Mutating a helical minibinder against the ribosomal silencing factor RsfS

A phenylalanine sits in a loop at the edge of this site on bacterial RsfS. Beside it, several strands present hydrophobic and acidic side chains, and a helical stretch adds tyrosines, leucines and an arginine. The binder was a 65-residue design with two helices. All structures and binding effects described here were computed, not measured, and may be mistaken.

The target sequence was: MDSQRIAGLSAGAGLEKKALDLEILDLSAITVFADYFVIMSGTSTRQVKAIAEEIEETLSRHKVEPDHIEGEAEGRWILMDYGNTLVHVFLEETRTYYNLERLWGDAPRLTPEDFRADASTEA

The starting binder was: RSLEEYLEELKEQIRRVRKKIKRVRYDGDDDDDDEEYEQLLGQLEVLLRIRRIYRRKLRRRRRRR

Backbone model:
């Protein structure tokens, strides 16, 4: 599955769990190591973990597994490495502190509509 | 842009942030610098975590080829 589809599915799964402030950064013109950062927030560590779990379960249904997940135990900043798409699920206060999108402020922003996040489950 | 170019840019960003941190601690000594210091520490932590992730990806690809 290509990185664009993974970004779209990740965003959709996060929104199903009421993720806030969803941002998709298009890094494809900026770096060769990642095409997209998908960034979103939860209001509690519990919600952050639930968002990450929904993303992982959704992608697993499409036969996509992460290369690595970090920060899952704390639920303050969970990073899910799907190769050329990196998913960042933040606790709101942690996101404000790190201000990740500021570091990549010149990257184009995309919306879920740009990815057609209406992909269905496999038959 | 190549992997080497991206990693070099990331290293340069880390150097820049570290230099700013040292300046704020040594040259800026009023109370307003505490907020800037905390912001710079946060930026550094983000850059270091991203660098570690990409280094892991590179090492994993070499090992699993």
């Amino acid at each position: 599955m290509d990185s664009q589809r993974i970004a779209g599915l990740s965003a959709g799964a996060g929104l199903e769990k009421k993720a806030l402030d969803l941002e998709i950064l298009d890094l494809s013109a900026i770096t060769v190591f990642a095409d997209y950062f998908v960034i979103m927030s939860g209001t509690s560590t519990r919600q952050v973990k639930a968002i990450a779990e929904e993303i992982e379960e959704t992608l697993s249904r499409h036969k996509v597994e992460p290369d690595h997940i970090e920060g899952e135990a704390e639920g303050r900043w969970i990073l899910m490495d799907y190769g050329n798409t990196l998913v960042h699920v933040f606790l709101e206060e942690t996101r404000t502190y790190y201000n990740l999108e500021r570091l990549w402020g010149d990257a184009p922003r995309l919306t879920p509509e740009d990815f057609r996040a209406d992909a269905s489950t496999e038959a | 842009r190549s992997l080497e170019e991206y990693l070099e840019e990331l290293k340069e960003q880390i150097r820049r942030v570290r230099k700013k941190i040292k300046r704020v601690r040594y040259d800026g000594d009023d109370d307003d610098d505490d907020e800037e210091y905390e912001q710079l520490l946060g930026q550094l932590e983000v850059l270091l975590r991203i660098r570690r992730i990409y280094r892991r990806k590179l090492r994993r690809r070499r090992r699993r080829r």

The loop phenylalanine was target F33, contacted at the start by L3 and Y6 of binder helix 1. Helix 2 made most of the interface: V46 lay against target W77, Y98, L100 and L103, I50 met target F37, and R49 formed a salt bridge with target E70. Each step applied mutations to the best binder so far, called the parent sequence.

The first step made R25->I, Q39->Y, G42->A and Y54->H, and predicted binding was essentially unchanged. On helix 2, Y39 gained a hydrogen bond and packing with target R102, A42 rested against target Y97 and Y98, and H54 kept the tyrosine's contact with target F33. Position 25 stayed out of the interface. The added contacts brought no net benefit, and the parent sequence stood.

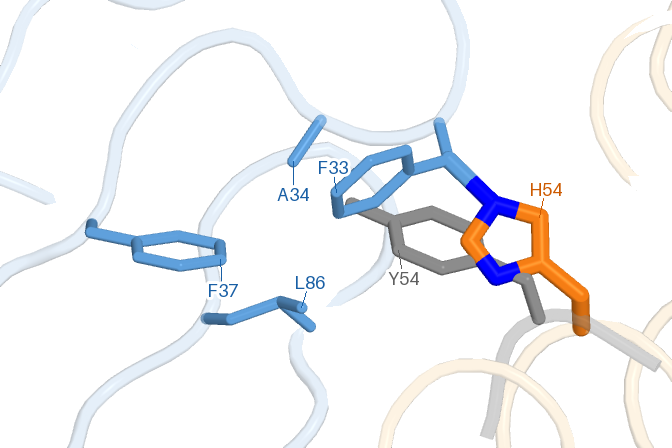
Y54->H near target F33, F37 and L86, with the old side chain in gray, the new one in orange and target residues in blue. Only one of the repeated predictions is pictured each time, with dashes for its possible hydrogen bonds; the description keeps to bonds found in a majority of the models.

With S2->W and L47->I, computed binding went down. S2 had only grazed target V32, while L47 had lain against target L103. The variant could not be placed reliably, so there were no new contacts to explain the loss.

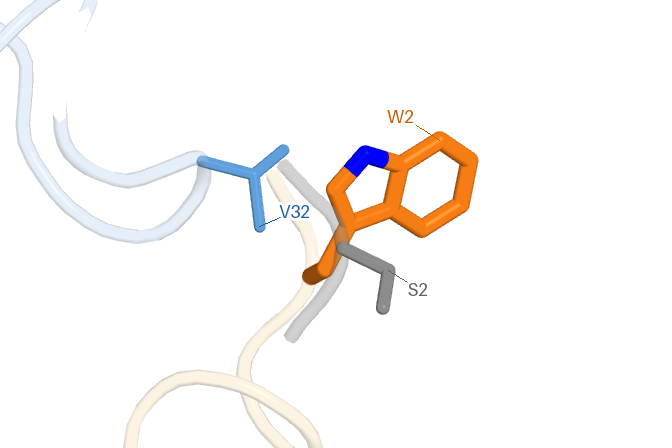
S2->W beside target V32, with the variant laid onto the earlier design's pose.

Y6->F, Y54->W, K57->V and L58->F together were predicted to diminish binding. Both tyrosines had contacted target F33, and K57 had made a salt bridge with target D81 and a hydrogen bond to the backbone of target G83. Valine could make neither, which may have mattered, though the model gave no dependable arrangement to inspect.

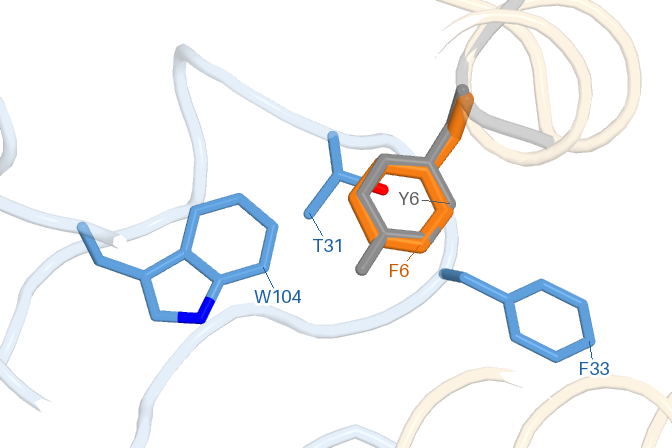
Y6->F near target T31, F33 and W104, with the variant laid onto the earlier design's pose.

Next came Y6->A and Y54->K, and predicted binding was greatly improved. A6 sat against target V32 and F33, and binder E9 and L10 now reached that loop too. K54 still touched target F33 and added hydrogen bonds to the backbone of F33 and of target G83, while binder K57 lost its contacts with both. Removing the ring at position 6 plausibly let helix 1 settle closer, although the two mutations were not separated here. This variant became the parent sequence.

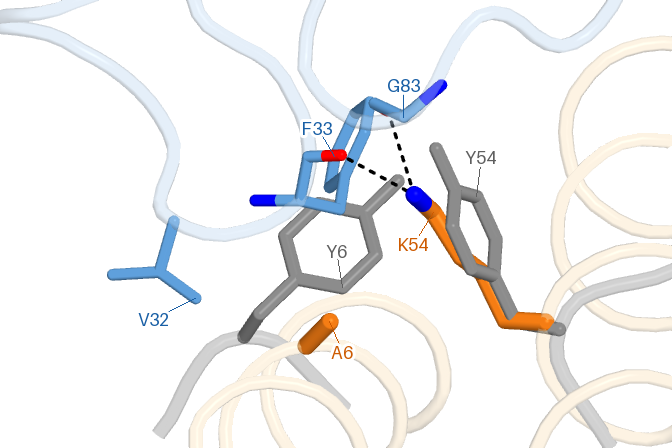
Y6->A and Y54->K with target V32, F33 and G83, the old binder laid onto the new pose.

A6->V with L10->Y made the binder much less likely to bind, by the model. Both larger side chains still touched target F33, but position 6 lost target V32, and binder K54 came away from F33. The extra bulk may have crowded the loop.

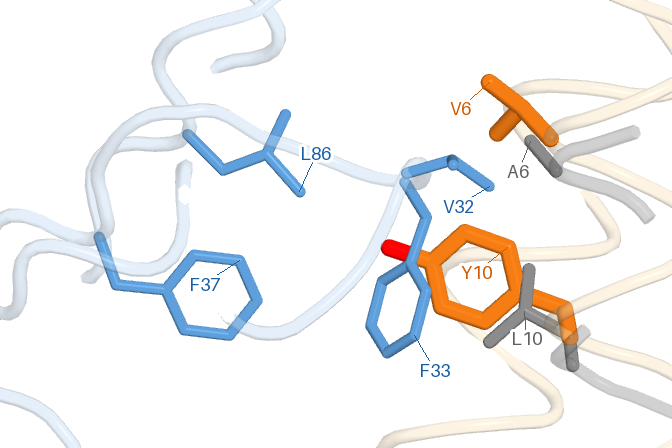
A6->V and L10->Y near target V32, F33 and F37.

After L10->F and E45->Q, predicted binding was weaker. F10 kept the contact with target F33, and Q45 kept the hydrogen bond and packing with target Y98. Binder K54, however, left F33 and took over the salt bridge to target D81 from binder K57. An aromatic ring at position 10 may again have disturbed the fit, but the lost charge at 45 could also have contributed.

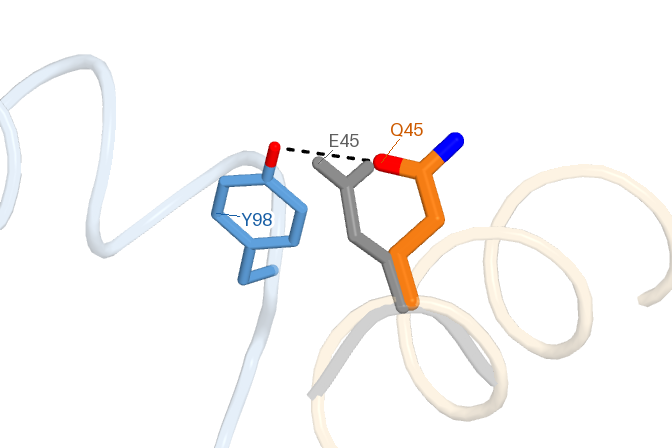
E45->Q beside target Y98.

The combination of L41->A, R49->W, I50->L and R60->E sent computed binding down sharply. R49 had tied helix 2 to the strands through a salt bridge with target E70 and hydrogen bonds to the backbone of target E70 and W77. Tryptophan kept the packing and a hydrogen bond to E70, but lost the salt bridge and backbone bonds. E60 gave up the arginine's bond to the backbone of target D67, L50 added contact with target W104, and position 41 remained marginal. Losing positive charge opposite acidic residues seemed the likeliest cause.

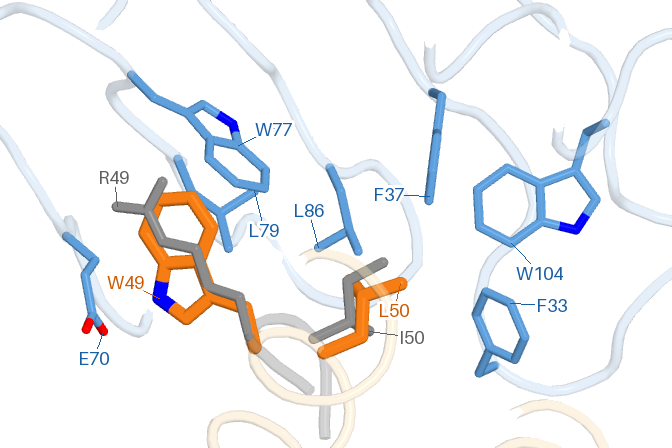
R49->W and I50->L among target F37, E70, W77, L79 and W104.

For E9->D, L10->S, E38->K and R49->S, predicted binding was greatly reduced. S49 retained only a contact with target W77, and S10 scarcely reached target F33. D9 lost target T31 but hydrogen bonded to the backbone of target V32, while position 38 stayed at the fringe. The shorter side chains thinned the interface at both the strands and the loop, so no single mutation could be blamed.

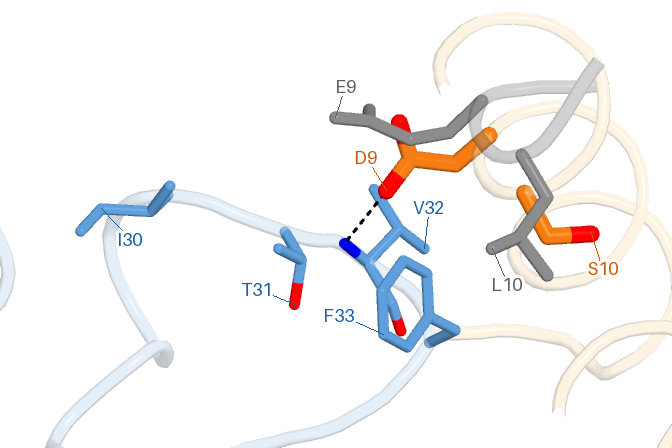
E9->D and L10->S along the target loop from I30 to F33.

I50->A and R56->K were predicted to diminish binding severely. I50 had lain against target F33 and F37, and R56 against target H68. The variant had no trustworthy placement, but alanine would probably leave a gap beside those two phenylalanines.

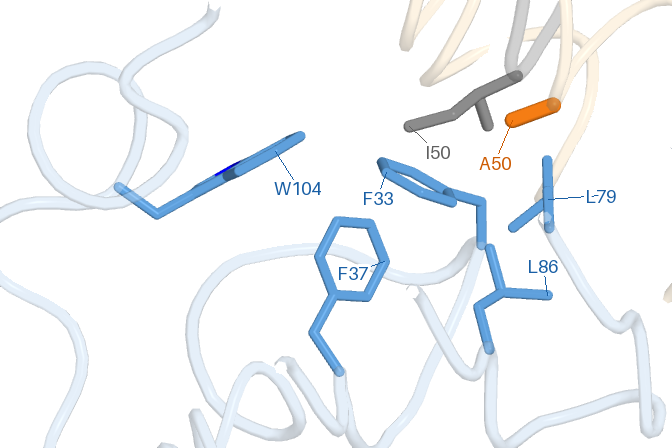
I50->A near target F33, F37, L79 and W104.

Q43->L, L47->F, I50->S and R56->K also gave far weaker predicted binding, again without a reliable complex. Q43 had contacted target L103, and L47 both target L103 and W104. Serine at 50 would put a small polar group on a hydrophobic surface. Still, this step and the previous one shared R56->K, so the case against shrinking position 50 remained an inference.

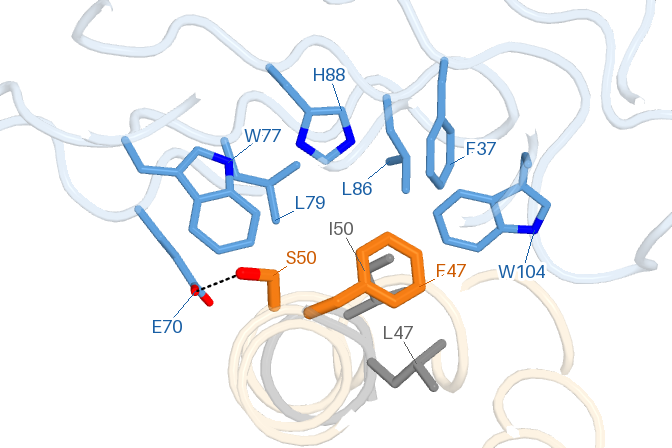
L47->F and I50->S near target F37, W77, L79 and W104.

With E45->V and K54->Y, computed binding hardly moved, and the parent sequence was kept. V45 stayed against target Y98 without the hydrogen bond. Y54 kept the packing and backbone bond with target F33 but not the bond to target G83. Both positions appeared tolerant, and since tyrosine could return at 54, the earlier gain probably owed more to Y6->A.

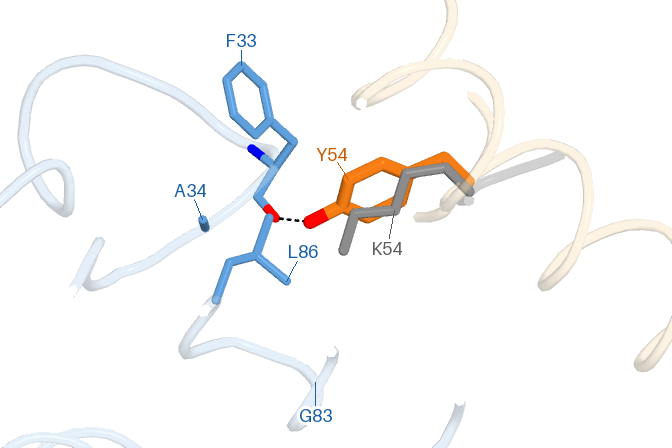
K54->Y near target F33, A34 and G83.

When A6->Y, E38->R, I53->V and K54->Y were combined, predicted binding was reduced. Y6 touched the loop and hydrogen bonded to the backbone of target V32, but binder E9 lost its packing there. V53 kept target L79 and D81 but no longer reached target E70, and R38 remained peripheral. As K54->Y had just been tolerated, the ring at 6 and the shorter side chain at 53 were the more likely culprits.

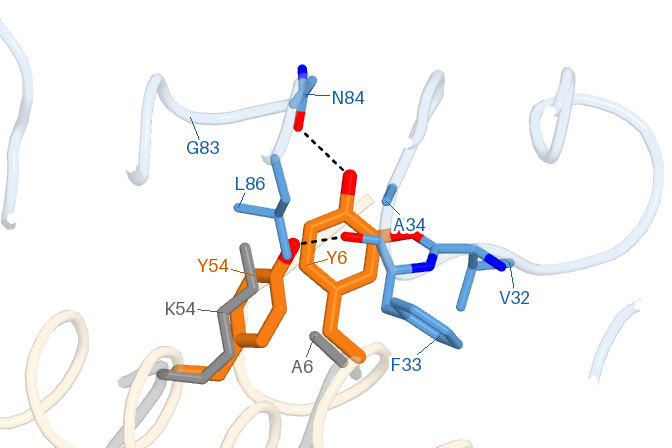
K54->Y and A6->Y near target V32, F33 and G83.

A6->G and L10->E left the design far less likely to bind, by the model. Glycine only brushed target V32 and F33, and E10 put a charge against the F33 ring. Helix 1 appeared to shift, with binder L3 and L7 meeting F33 as binder E9 and I50 lost it. Glycine also tends to destabilize helices, so either mutation could have done the damage.

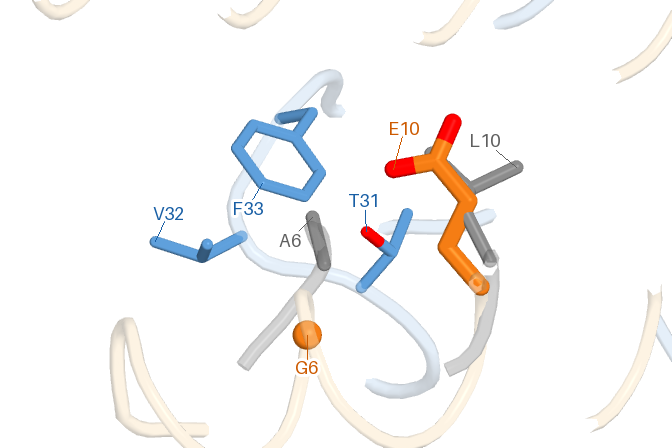
A6->G and L10->E with target T31, V32 and F33, the old binder laid onto the new pose.

Computed binding went down with G42->L and V46->A. L42 made fuller contact with target Y97 and Y98 than glycine had. But V46 had nestled among target W77, Y98, L100, L103 and W104, and alanine reached only W77. The added bulk at 42 apparently could not make up for emptying that pocket, and may itself have been too much.

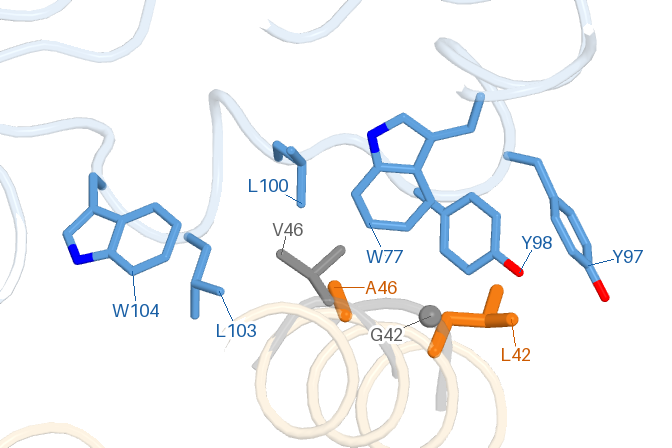
V46->A and G42->L among target W77, Y97, Y98, L100, L103 and W104.

E9->P, Q43->N, E45->K and R56->L together gave weaker predicted binding. P9 kept target V32 but lost T31 and F33, and proline would be expected to strain helix 1. K45 moved the hydrogen bond from target Y98 to Y97, while N43 and L56 preserved the contacts with target L103 and H68, respectively. The proline was a plausible cause, though not an isolated one.

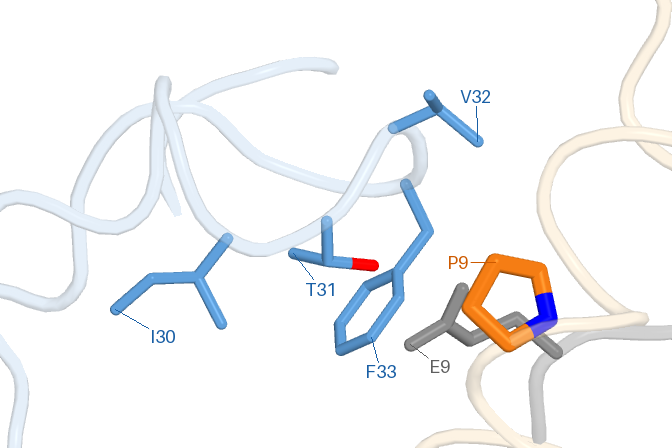
E9->P beside target T31, V32 and F33.

G42->A with I50->L was predicted to boost binding. The alanine methyl rested on target Y97 and Y98, which glycine had hardly reached, and alanine is also the better helix former. L50 kept target F33 and F37 and extended to W104. Both mutations had appeared earlier in sets that brought no gain, so other changes may have masked them, and their separate shares were unknown. The pair was carried into a new parent sequence.

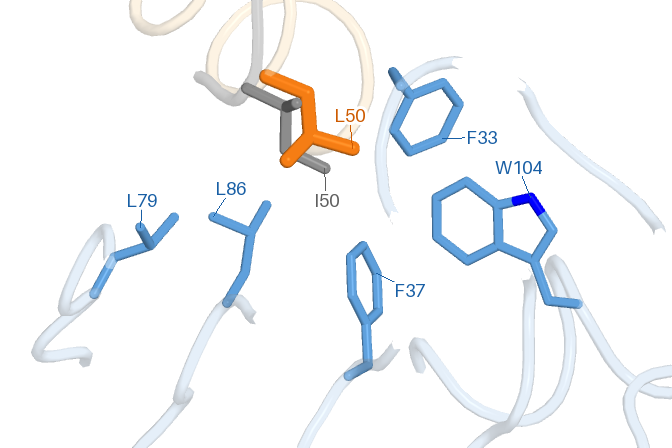
I50->L among target F33, F37, L79 and W104.

E9->Q and Q39->Y left predicted binding about the same. Q9 kept the glutamate's loop contacts and added a hydrogen bond to the backbone of target I30. Y39 replaced a hydrogen bond to target R102 with packing, and binder E36 formed a salt bridge with that arginine. These looked like even exchanges, and neither mutation was retained.

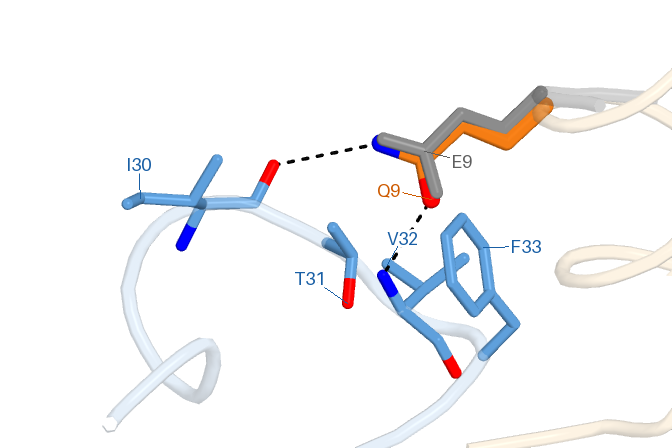
E9->Q along the target loop from I30 to F33.

With R1->H, L7->I, Q39->Y and I53->L, predicted binding was stronger. L53 gave up target E70, kept L79 and D81, and reached H68 and L86. H1 leaned on target V32 in place of a backbone hydrogen bond, and position 7 had no steady contact before or after. Y39 and binder E36 engaged target R102 as before. Since Q39->Y had twice been part of neutral steps, the wider reach of L53 was an attractive explanation, though unproven. All four mutations were kept.

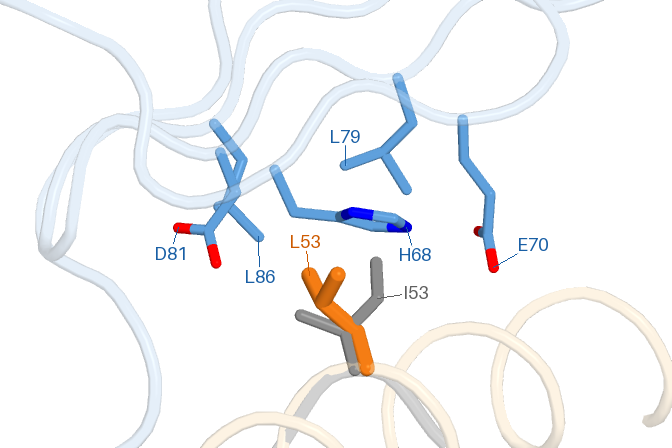
I53->L among target H68, E70, L79, D81 and L86.

That variant was the best of the run, with a confidently modelled interface and far stronger predicted binding than the start. It carried R1->H, Y6->A, L7->I, Q39->Y, G42->A, I50->L, I53->L and Y54->K.

The final sequence was: HSLEEAIEELKEQIRRVRKKIKRVRYDGDDDDDDEEYEYLLAQLEVLLRLRRLKRRKLRRRRRRR

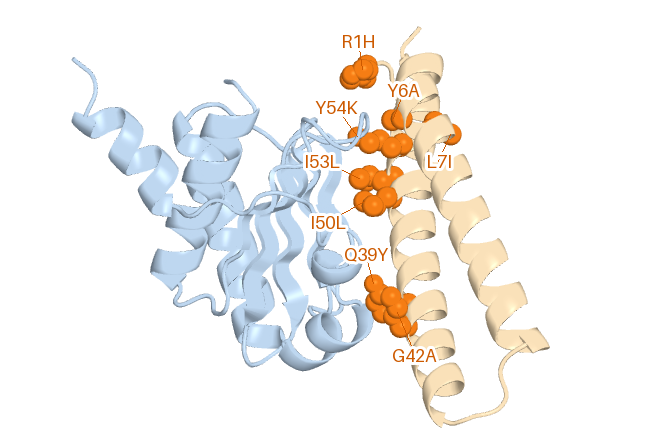
The whole final complex, with the target in pale blue, the binder in pale orange and side chains that differ from the start as orange spheres.

For this target, the predictions favored a hydrophobic stripe along binder helix 2: alanine at 42 against target Y97 and Y98, valine at 46 in the pocket by target W77, leucine at 47 against target L103 and W104, and leucines at 50 and 53 over the strands. They favored positive charge alongside it, especially R49 at target E70, with binder R52, R56 and K57 also pairing with the acidic target residues E70, D67 and D81. At the target's F33 loop they favored alanine at binder position 6, leucine at 10, and glutamate or glutamine at 9. Positions 39, 45 and 54 appeared more forgiving.

Since mutations always came in groups, the warnings were inferences too. The predictions argued against shrinking binder positions 46, 50 or 53, replacing R49, putting glycine or anything larger than alanine at 6, placing an aromatic or polar side chain at 10, and introducing proline at 9.